Researcher: The target is 1,4-dihydroxy-6-naphthoate synthase from Paenibacillus.

Target sequence: MLLDEIDLFCKMFIDTDAGYEEVAQYVSESIDGKRGRWVISSPCCAIYLRGNDEFDESKRLEHPCGFLFSRYYLDIEPNEGIDSYFYIACISKLLVDLRDSGCRAVAACDFEQMLT

Starting minibinder sequence: DLEWLEEIFQNFLTDLAKAESIEEGINIADSVIEELKELAEIYPEHYRPIMVKIYIIRAILRFFIEEKEAQEQ

Structure prediction before any mutation:
Amino acid sequence: MLLDEIDLFCKMFIDTDAGYEEVAQYVSESIDGKRGRWVISSPCCAIYLRGNDEFDESKRLEHPCGFLFSRYYLDIEPNEGIDSYFYIACISKLLVDLRDSGCRAVAACDFEQMLT
Amino acid sequence: DLEWLEEIFQNFLTDLAKAESIEEGINIADSVIEELKELAEIYPEHYRPIMVKIYIIRAILRFFIEEKEAQEQ
């Protein structure tokens, strides 16, 4: 059954010892994004990279909830009119690219089972 | 309207606590997500935070299933 209503919003937790600028670079390279002051914009989406106020050095590696204590997270919004499957493929690539860069990454979103 | 949204989330947590399995808990989360999607299209600022909380809880439940299956080997 084709999905009539996928919520394309995605929150992606990113845990790494890398700094904010380094993570922003990883993200922008993955999605072919253009960095603004507050947002990374690409043909498929807008991404807001944020420091996680809930960051906890002692908990971030715990399972299964440690990802909630990651150093950063992304709030990801689809561009208007984007094809849902194209957008989801972009998010999948981003997840893989972040993991290949050495980050621990977990997506919390409607379509999480379509990732990886 | 904020109290109504909190009531929806509390009802979800109550239903989750009554679930007899992790799989039932995921089904409950899926059902609530589908109900909220219609309202989120109309009032996205109000419903997005609750949706995200439910997405997070569902992800945790799926990690528990993966852990349980690994231990059964």

Modeller: All structures and effects on binding here come from computed models of the complex, not from measurements.

Researcher: The first step changes the binder's glutamate 41 to isoleucine and arginine 48 to isoleucine. What happens?

Modeller: The pair is predicted to be severely damaging. Glu41, in helix 2, sits near the like-charged target Glu5, while Arg48, in helix 3, rests on target Phe9 and forms a salt bridge with Glu77. The variant has no reliable bound arrangement. Losing the bridge may matter, but the two replacements cannot be separated.

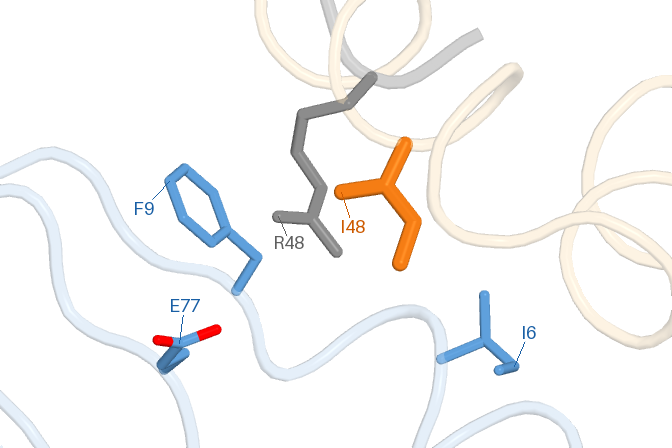
Arginine 48 to isoleucine near target Ile6, Phe9 and Glu77, with the old side chain gray, the new one orange and target residues blue. Dashes in these pictures mark polar contacts in a single prediction; the discussion ignores those that don't recur across predictions.

Researcher: What about glutamate 67 to serine, in helix 3?

Modeller: That is predicted to be neutral, so the template, the best design so far, stays the same. Both side chains touch target His63, suggesting that this contact needs no negative charge. The backbone of binder Phe63 also gains a hydrogen bond to that histidine.

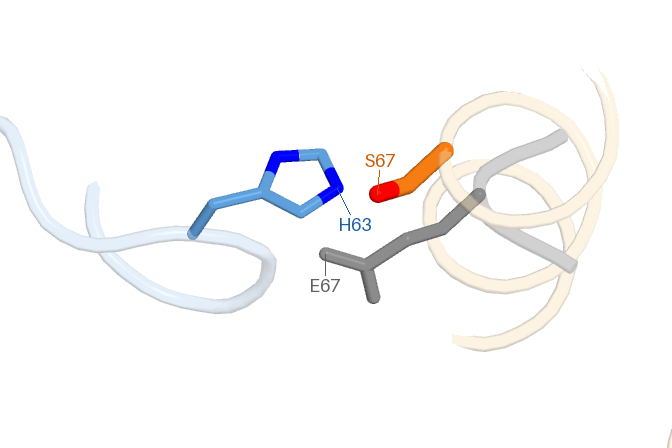
Glutamate 67 to serine beside target His63.

Researcher: And lysine 37 to leucine, in helix 2?

Modeller: The replacement is predicted to be tolerated, without improving on the template. Lysine hydrogen-bonds to the target's Glu5 backbone and pairs with Asp110, whereas leucine lies against target Ile6 and Asp7. Two close approaches between acidic groups also disappear, so gains and losses may cancel.

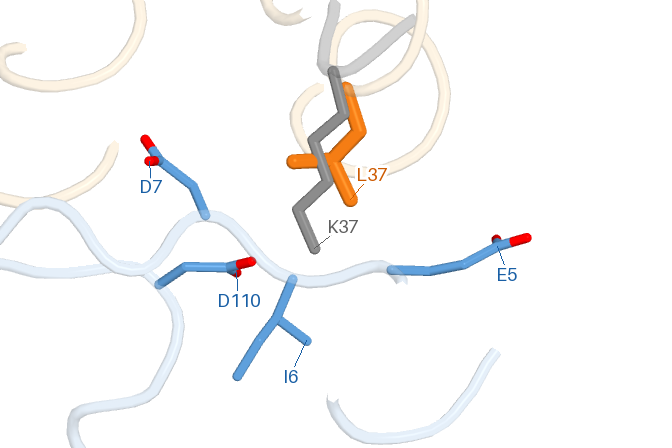
Lysine 37 to leucine among target Glu5, Ile6, Asp7 and Asp110.

Researcher: Suppose helix 3 takes alanine 59 to leucine together with arginine 62 to glutamate.

Modeller: Binding is predicted to diminish sharply, and neither is kept. Ala59 only grazes target Glu112, while Arg62 forms a salt bridge with it and a hydrogen bond with Gln113. No dependable complex emerges for the variant. Glutamate could repel Glu112, leucine could crowd the interface, or both.

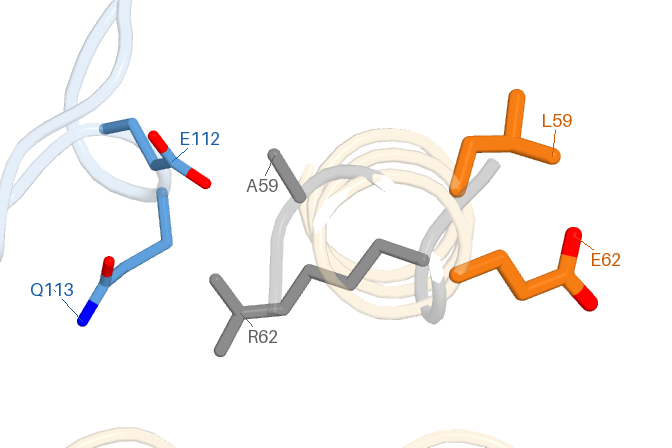
Arginine 62 to glutamate and alanine 59 to leucine near target Glu112 and Gln113.

Researcher: How does arginine 58 to tryptophan fare?

Modeller: It is predicted to be highly deleterious. From helix 3, Arg58 hydrogen-bonds to the backbone of target Cys109 and Asp110 and pairs with Glu112. With tryptophan, the binder's placement becomes uncertain. A rigid, uncharged ring is probably a poor substitute for a flexible, positive hydrogen-bond donor at this acidic patch.

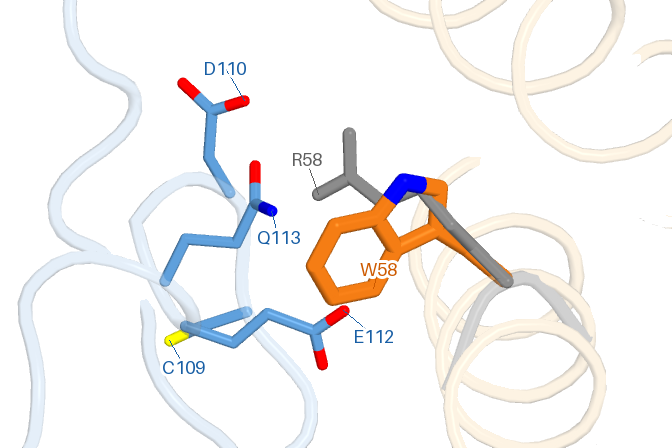
Arginine 58 to tryptophan, with the variant superposed on the earlier design's pose, near target Cys109, Asp110, Glu112 and Gln113.

Researcher: What does phenylalanine 64 to glycine do, further along that helix?

Modeller: Its predicted effect is neutral, and the template stands. The ring leans on target Pro64, which glycine hardly reaches. Meanwhile, binder Glu67 and the backbone of binder Phe63 gain hydrogen bonds to target His63. Either these compensate or the ring contributes little.

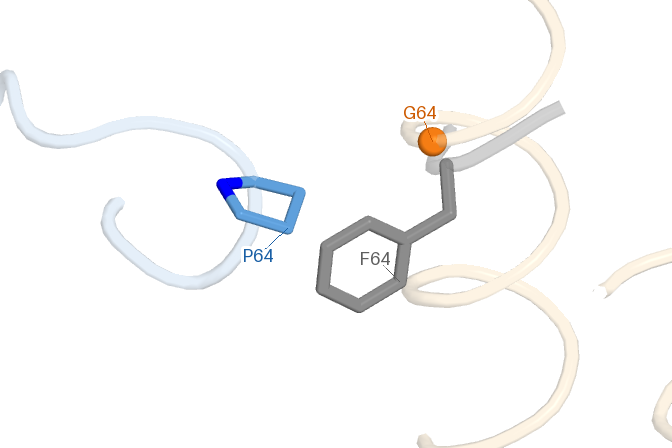
Phenylalanine 64 to glycine beside target Pro64.

Researcher: And its neighbour, phenylalanine 63 to arginine?

Modeller: This is predicted to boost binding greatly, and it becomes the template. Phenylalanine touches target His63, Pro64, Phe67 and Val106. Arginine keeps the His63 and Phe67 contacts and hydrogen-bonds to the Pro64 backbone, while its own backbone bonds to His63. Elsewhere, binder Ile56 leaves target Leu68, and binder Arg58 loses its bridge to Glu112. The His63 bond also appears in neutral steps, so it is unlikely to be the whole explanation. A bulky hydrophobic group may simply fit poorly beside these polar groups.

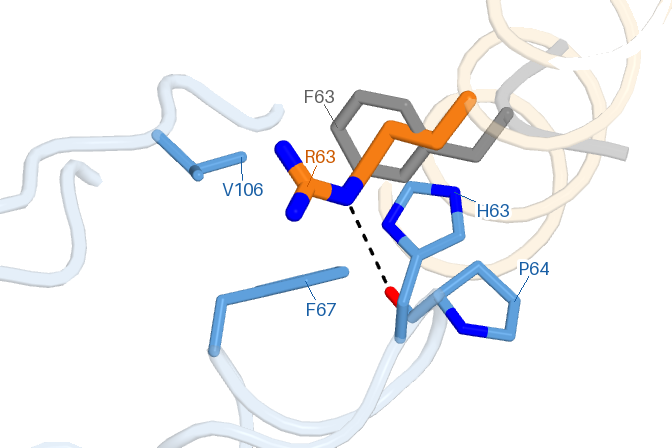
Phenylalanine 63 to arginine among target His63, Pro64, Phe67 and Val106.

Researcher: On that template, what comes of glutamate 41 to arginine with alanine 59 to valine?

Modeller: Together they are predicted to be advantageous, and both carry forward. Arg41 scarcely contacts target Glu5, but the like-charge pairing is gone. Val59 settles against target Phe67, Ala108 and Glu112, where alanine makes only glancing contacts, and binder Ile56 regains target Leu68. Less repulsion and fuller packing are both plausible causes, and this step cannot distinguish them.

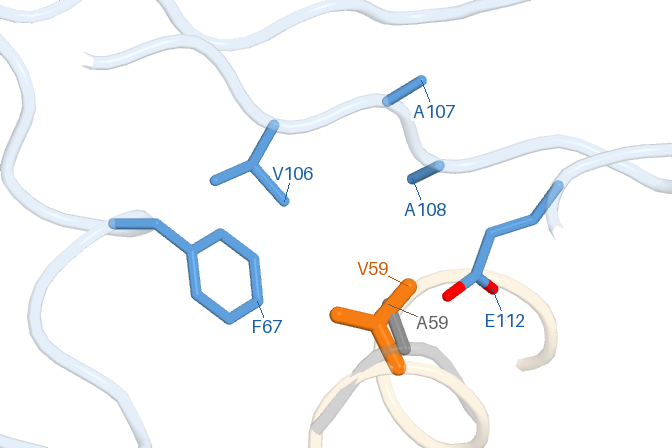
Alanine 59 to valine among target Phe67, Val106, Ala107, Ala108 and Glu112.

Researcher: Next is arginine 62 to phenylalanine.

Modeller: On this template it is predicted to be tolerated, with no real gain, so arginine stays. The salt bridge to target Glu112 and hydrogen bond to Gln113 give way to ring packing against both. Binder Ile60 also gains contact with target Pro64, which may help offset the lost polar bonds.

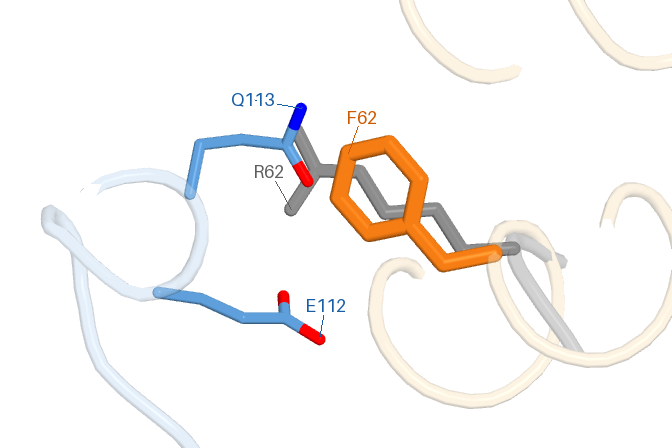
Arginine 62 to phenylalanine beside target Glu112 and Gln113.

Researcher: Does threonine 14 to isoleucine, in helix 1, change anything?

Modeller: It is predicted to be neutral and is not adopted. Neither residue makes lasting contact with the target, so the added hydrophobic surface presumably has no partner there.

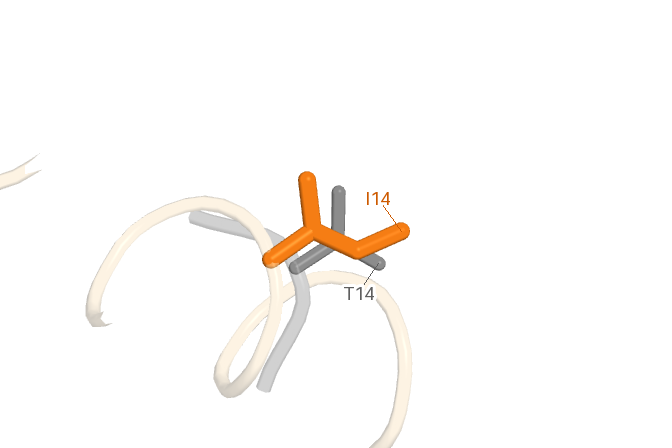
Threonine 14 to isoleucine, with no target residue close enough to draw.

Researcher: What about arginine 48 to tryptophan plus arginine 63 to isoleucine?

Modeller: The combination is predicted to diminish binding, so both arginines remain. Trp48 still touches target Phe9 but cannot form the salt bridge to Glu77. Ile63 retains target Pro64 and Phe67 while losing His63 and the hydrogen bond to the Pro64 backbone. Binder Val52 also leaves target Phe9, although binder Arg58 recovers its bridge to Glu112. Either replacement could be responsible.

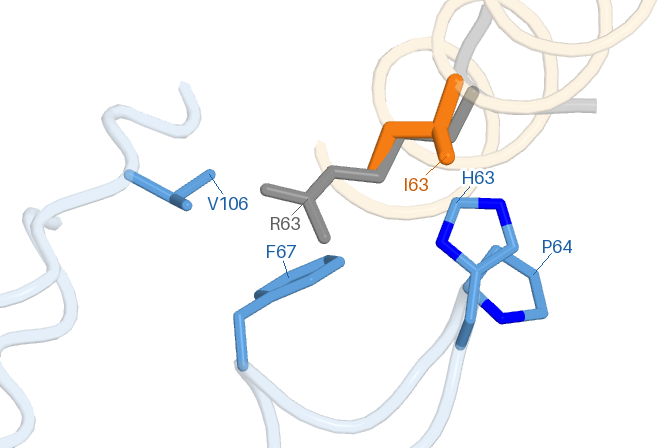
Arginine 63 to isoleucine among target His63, Pro64, Phe67 and Val106.

Researcher: And valine 52 to threonine, in helix 3?

Modeller: That is predicted to be beneficial and gives the new template. Valine touches target Phe9 and Lys11, and threonine touches only Lys11. Around it, binder Phe9 reaches target Leu68, and binder Arg48 and Tyr55 gain a salt bridge and packing, respectively, with target Asp7. Binder Lys37 loses its polar bonds, while binder Glu34 no longer crowds target Asp110. A similarly shaped but more polar residue may suit the lysine's surroundings, though the benefit could come from this wider resettling.

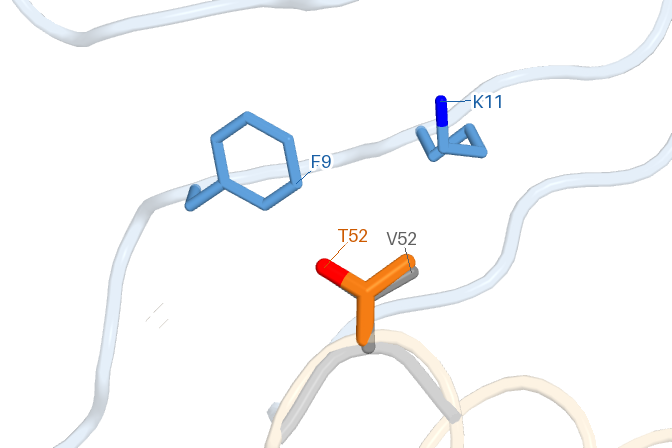
Valine 52 to threonine beside target Phe9 and Lys11.

Researcher: With Thr52 in place, how does arginine 62 to phenylalanine fare?

Modeller: Now it is predicted to be deleterious. The ring again trades the bridge to target Glu112 for packing on Glu112 and Gln113. This time, binder Phe9 also loses target Leu68, and binder Arg48 switches from target Asp7 to Glu77. Undoing contacts that arrived with Thr52 may explain why the same replacement has a different outcome here.

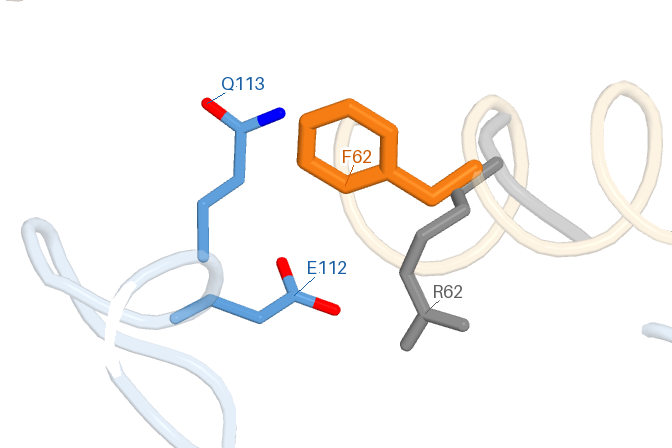
Arginine 62 to phenylalanine next to target Glu112 and Gln113.

Researcher: What follows from glutamate 38 to proline, in helix 2?

Modeller: Binding is predicted to diminish, and the template is unchanged. Neither residue holds a steady target contact, but proline lacks the backbone hydrogen that a helix needs and may distort it. Consistent with an indirect effect, binder Phe9 loses target Leu68, binder Arg48 loses Asp7, and the binder's Arg63 backbone loses its bond to His63.

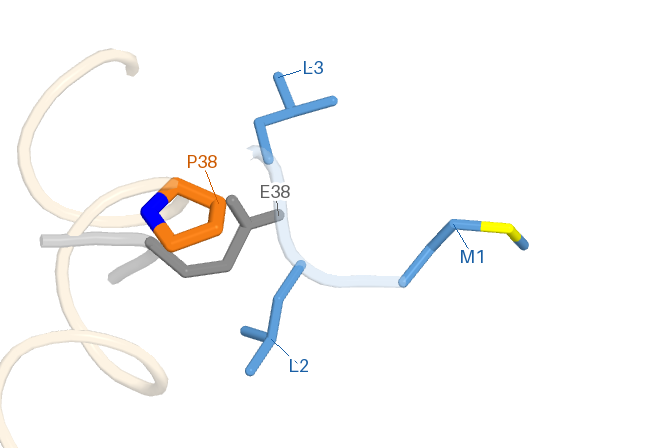
Glutamate 38 to proline, with the old binder superposed on the new pose, near target Met1, Leu2 and Leu3.

Researcher: And glutamate 38 to proline combined with isoleucine 56 to glutamate?

Modeller: This pair is predicted to be damaging too. Ile56, in helix 3, nestles against target Phe13, Phe67 and Leu68. Glutamate gives up Phe67 but adds a salt bridge to target Lys11. Pro38 still has no stable target contact, and binder Phe9 again loses Leu68. Since proline alone is unfavorable, it may account for the decline.

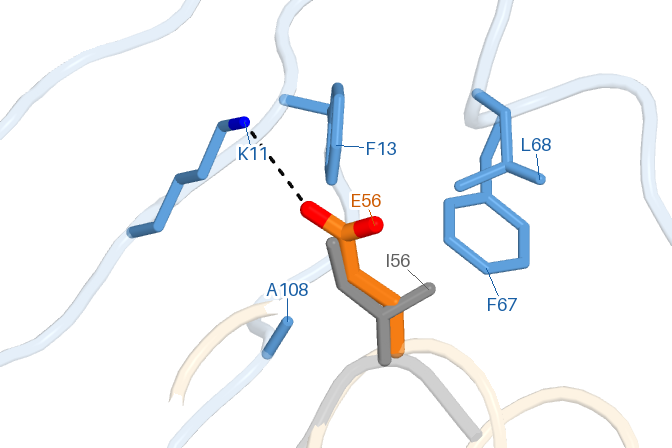
Isoleucine 56 to glutamate among target Lys11, Phe13, Phe67, Leu68 and Ala108.

Researcher: What about arginine 62 to tyrosine with glutamate 67 to leucine?

Modeller: They are predicted to be deleterious together and are set aside. Tyr62 lies against target Glu112 and Gln113 without the salt bridge, while Leu67 touches target His63 as glutamate does. Binder Phe9 again loses Leu68, and binder Arg48 loses Asp7. The resemblance to Phe62 on this template points toward tyrosine, but leucine may contribute.

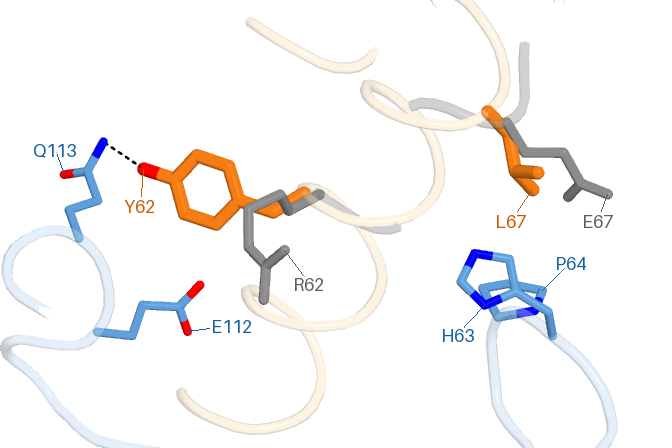
Arginine 62 to tyrosine and glutamate 67 to leucine near target His63, Pro64, Glu112 and Gln113.

Researcher: Suppose isoleucine 56 to glutamate comes with arginine 63 to alanine.

Modeller: That combination is predicted to be tolerated, though it does not displace the template. Glu56 again exchanges target Phe67 for a bridge to Lys11. Ala63 keeps the backbone bond to target His63 and touches Pro64, but loses packing on His63 and Phe67. The long arginine side chain therefore seems dispensable in this setting.

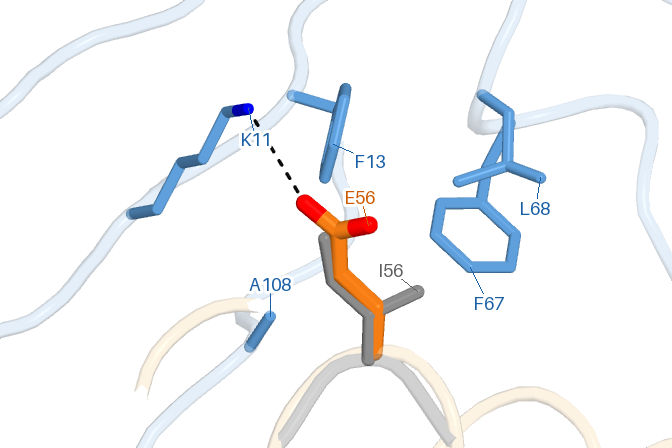
Isoleucine 56 to glutamate near target Lys11, Phe13, Phe67, Leu68 and Ala108.

Researcher: And isoleucine 56 to glutamate alone?

Modeller: It is predicted to be neutral, so isoleucine stays. Glutamate still lies along target Phe13 and Leu68, and its bridge to Lys11 may repay the lost Phe67 contact. This supports proline as the problem in their earlier pairing.

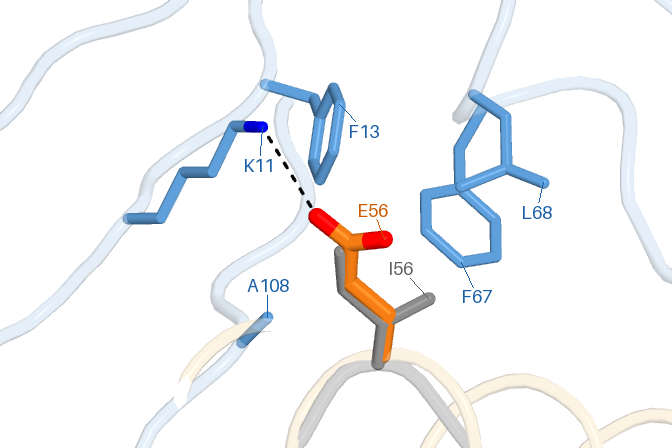
Isoleucine 56 to glutamate, shown with target Lys11, Phe13, Phe67, Leu68 and Ala108.

Researcher: Which design comes out best overall?

Modeller: The template carrying Arg41, Thr52, Val59 and Arg63. It is predicted to bind far better than the starting design, with a confidently modelled interface.

Final sequence: DLEWLEEIFQNFLTDLAKAESIEEGINIADSVIEELKELARIYPEHYRPIMTKIYIIRVILRRFIEEKEAQEQ

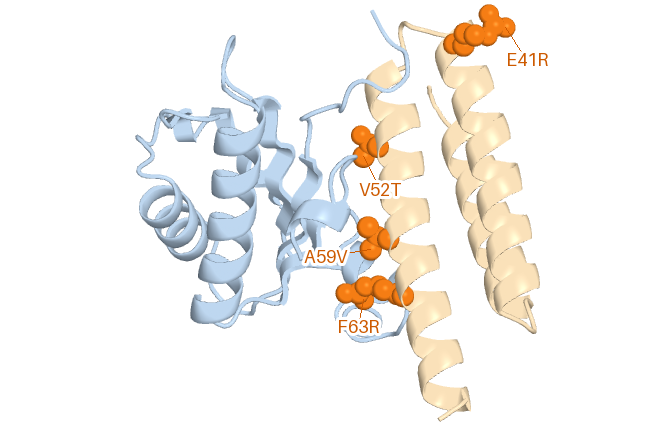
The final complex, with the target pale blue, the binder pale orange and side chains that differ from the start as orange spheres.

Researcher: What does this target want from a binder?

Modeller: The predictions favor an interface carried by helix 3, with a hydrophobic middle and polar flanks. Binder Ile56, Val59 and Ile60 gather around target Phe67, although position 56 also accepts a glutamate that reaches Lys11. Binder Tyr55 hydrogen-bonds to target Asp7 and covers Ala108 through Asp110, while binder Phe9 adds packing on Leu68 from helix 1.

Positive side chains are favored opposite the target's acids: binder Arg48 at Asp7, Arg58 at Asp110 and Arg62 at Glu112. Position 52 prefers threonine to valine. Position 63 does much better with arginine than phenylalanine, and alanine is tolerated there alongside Glu56. Binder positions 14, 37, 64 and 67 each accept the single replacement tried.

The models argue against tryptophan at 58, proline at 38 and, once Thr52 is present, an aromatic ring at 62. They also urge caution with hydrophobic residues at 48 and glutamate at 62, though those appear only in paired replacements.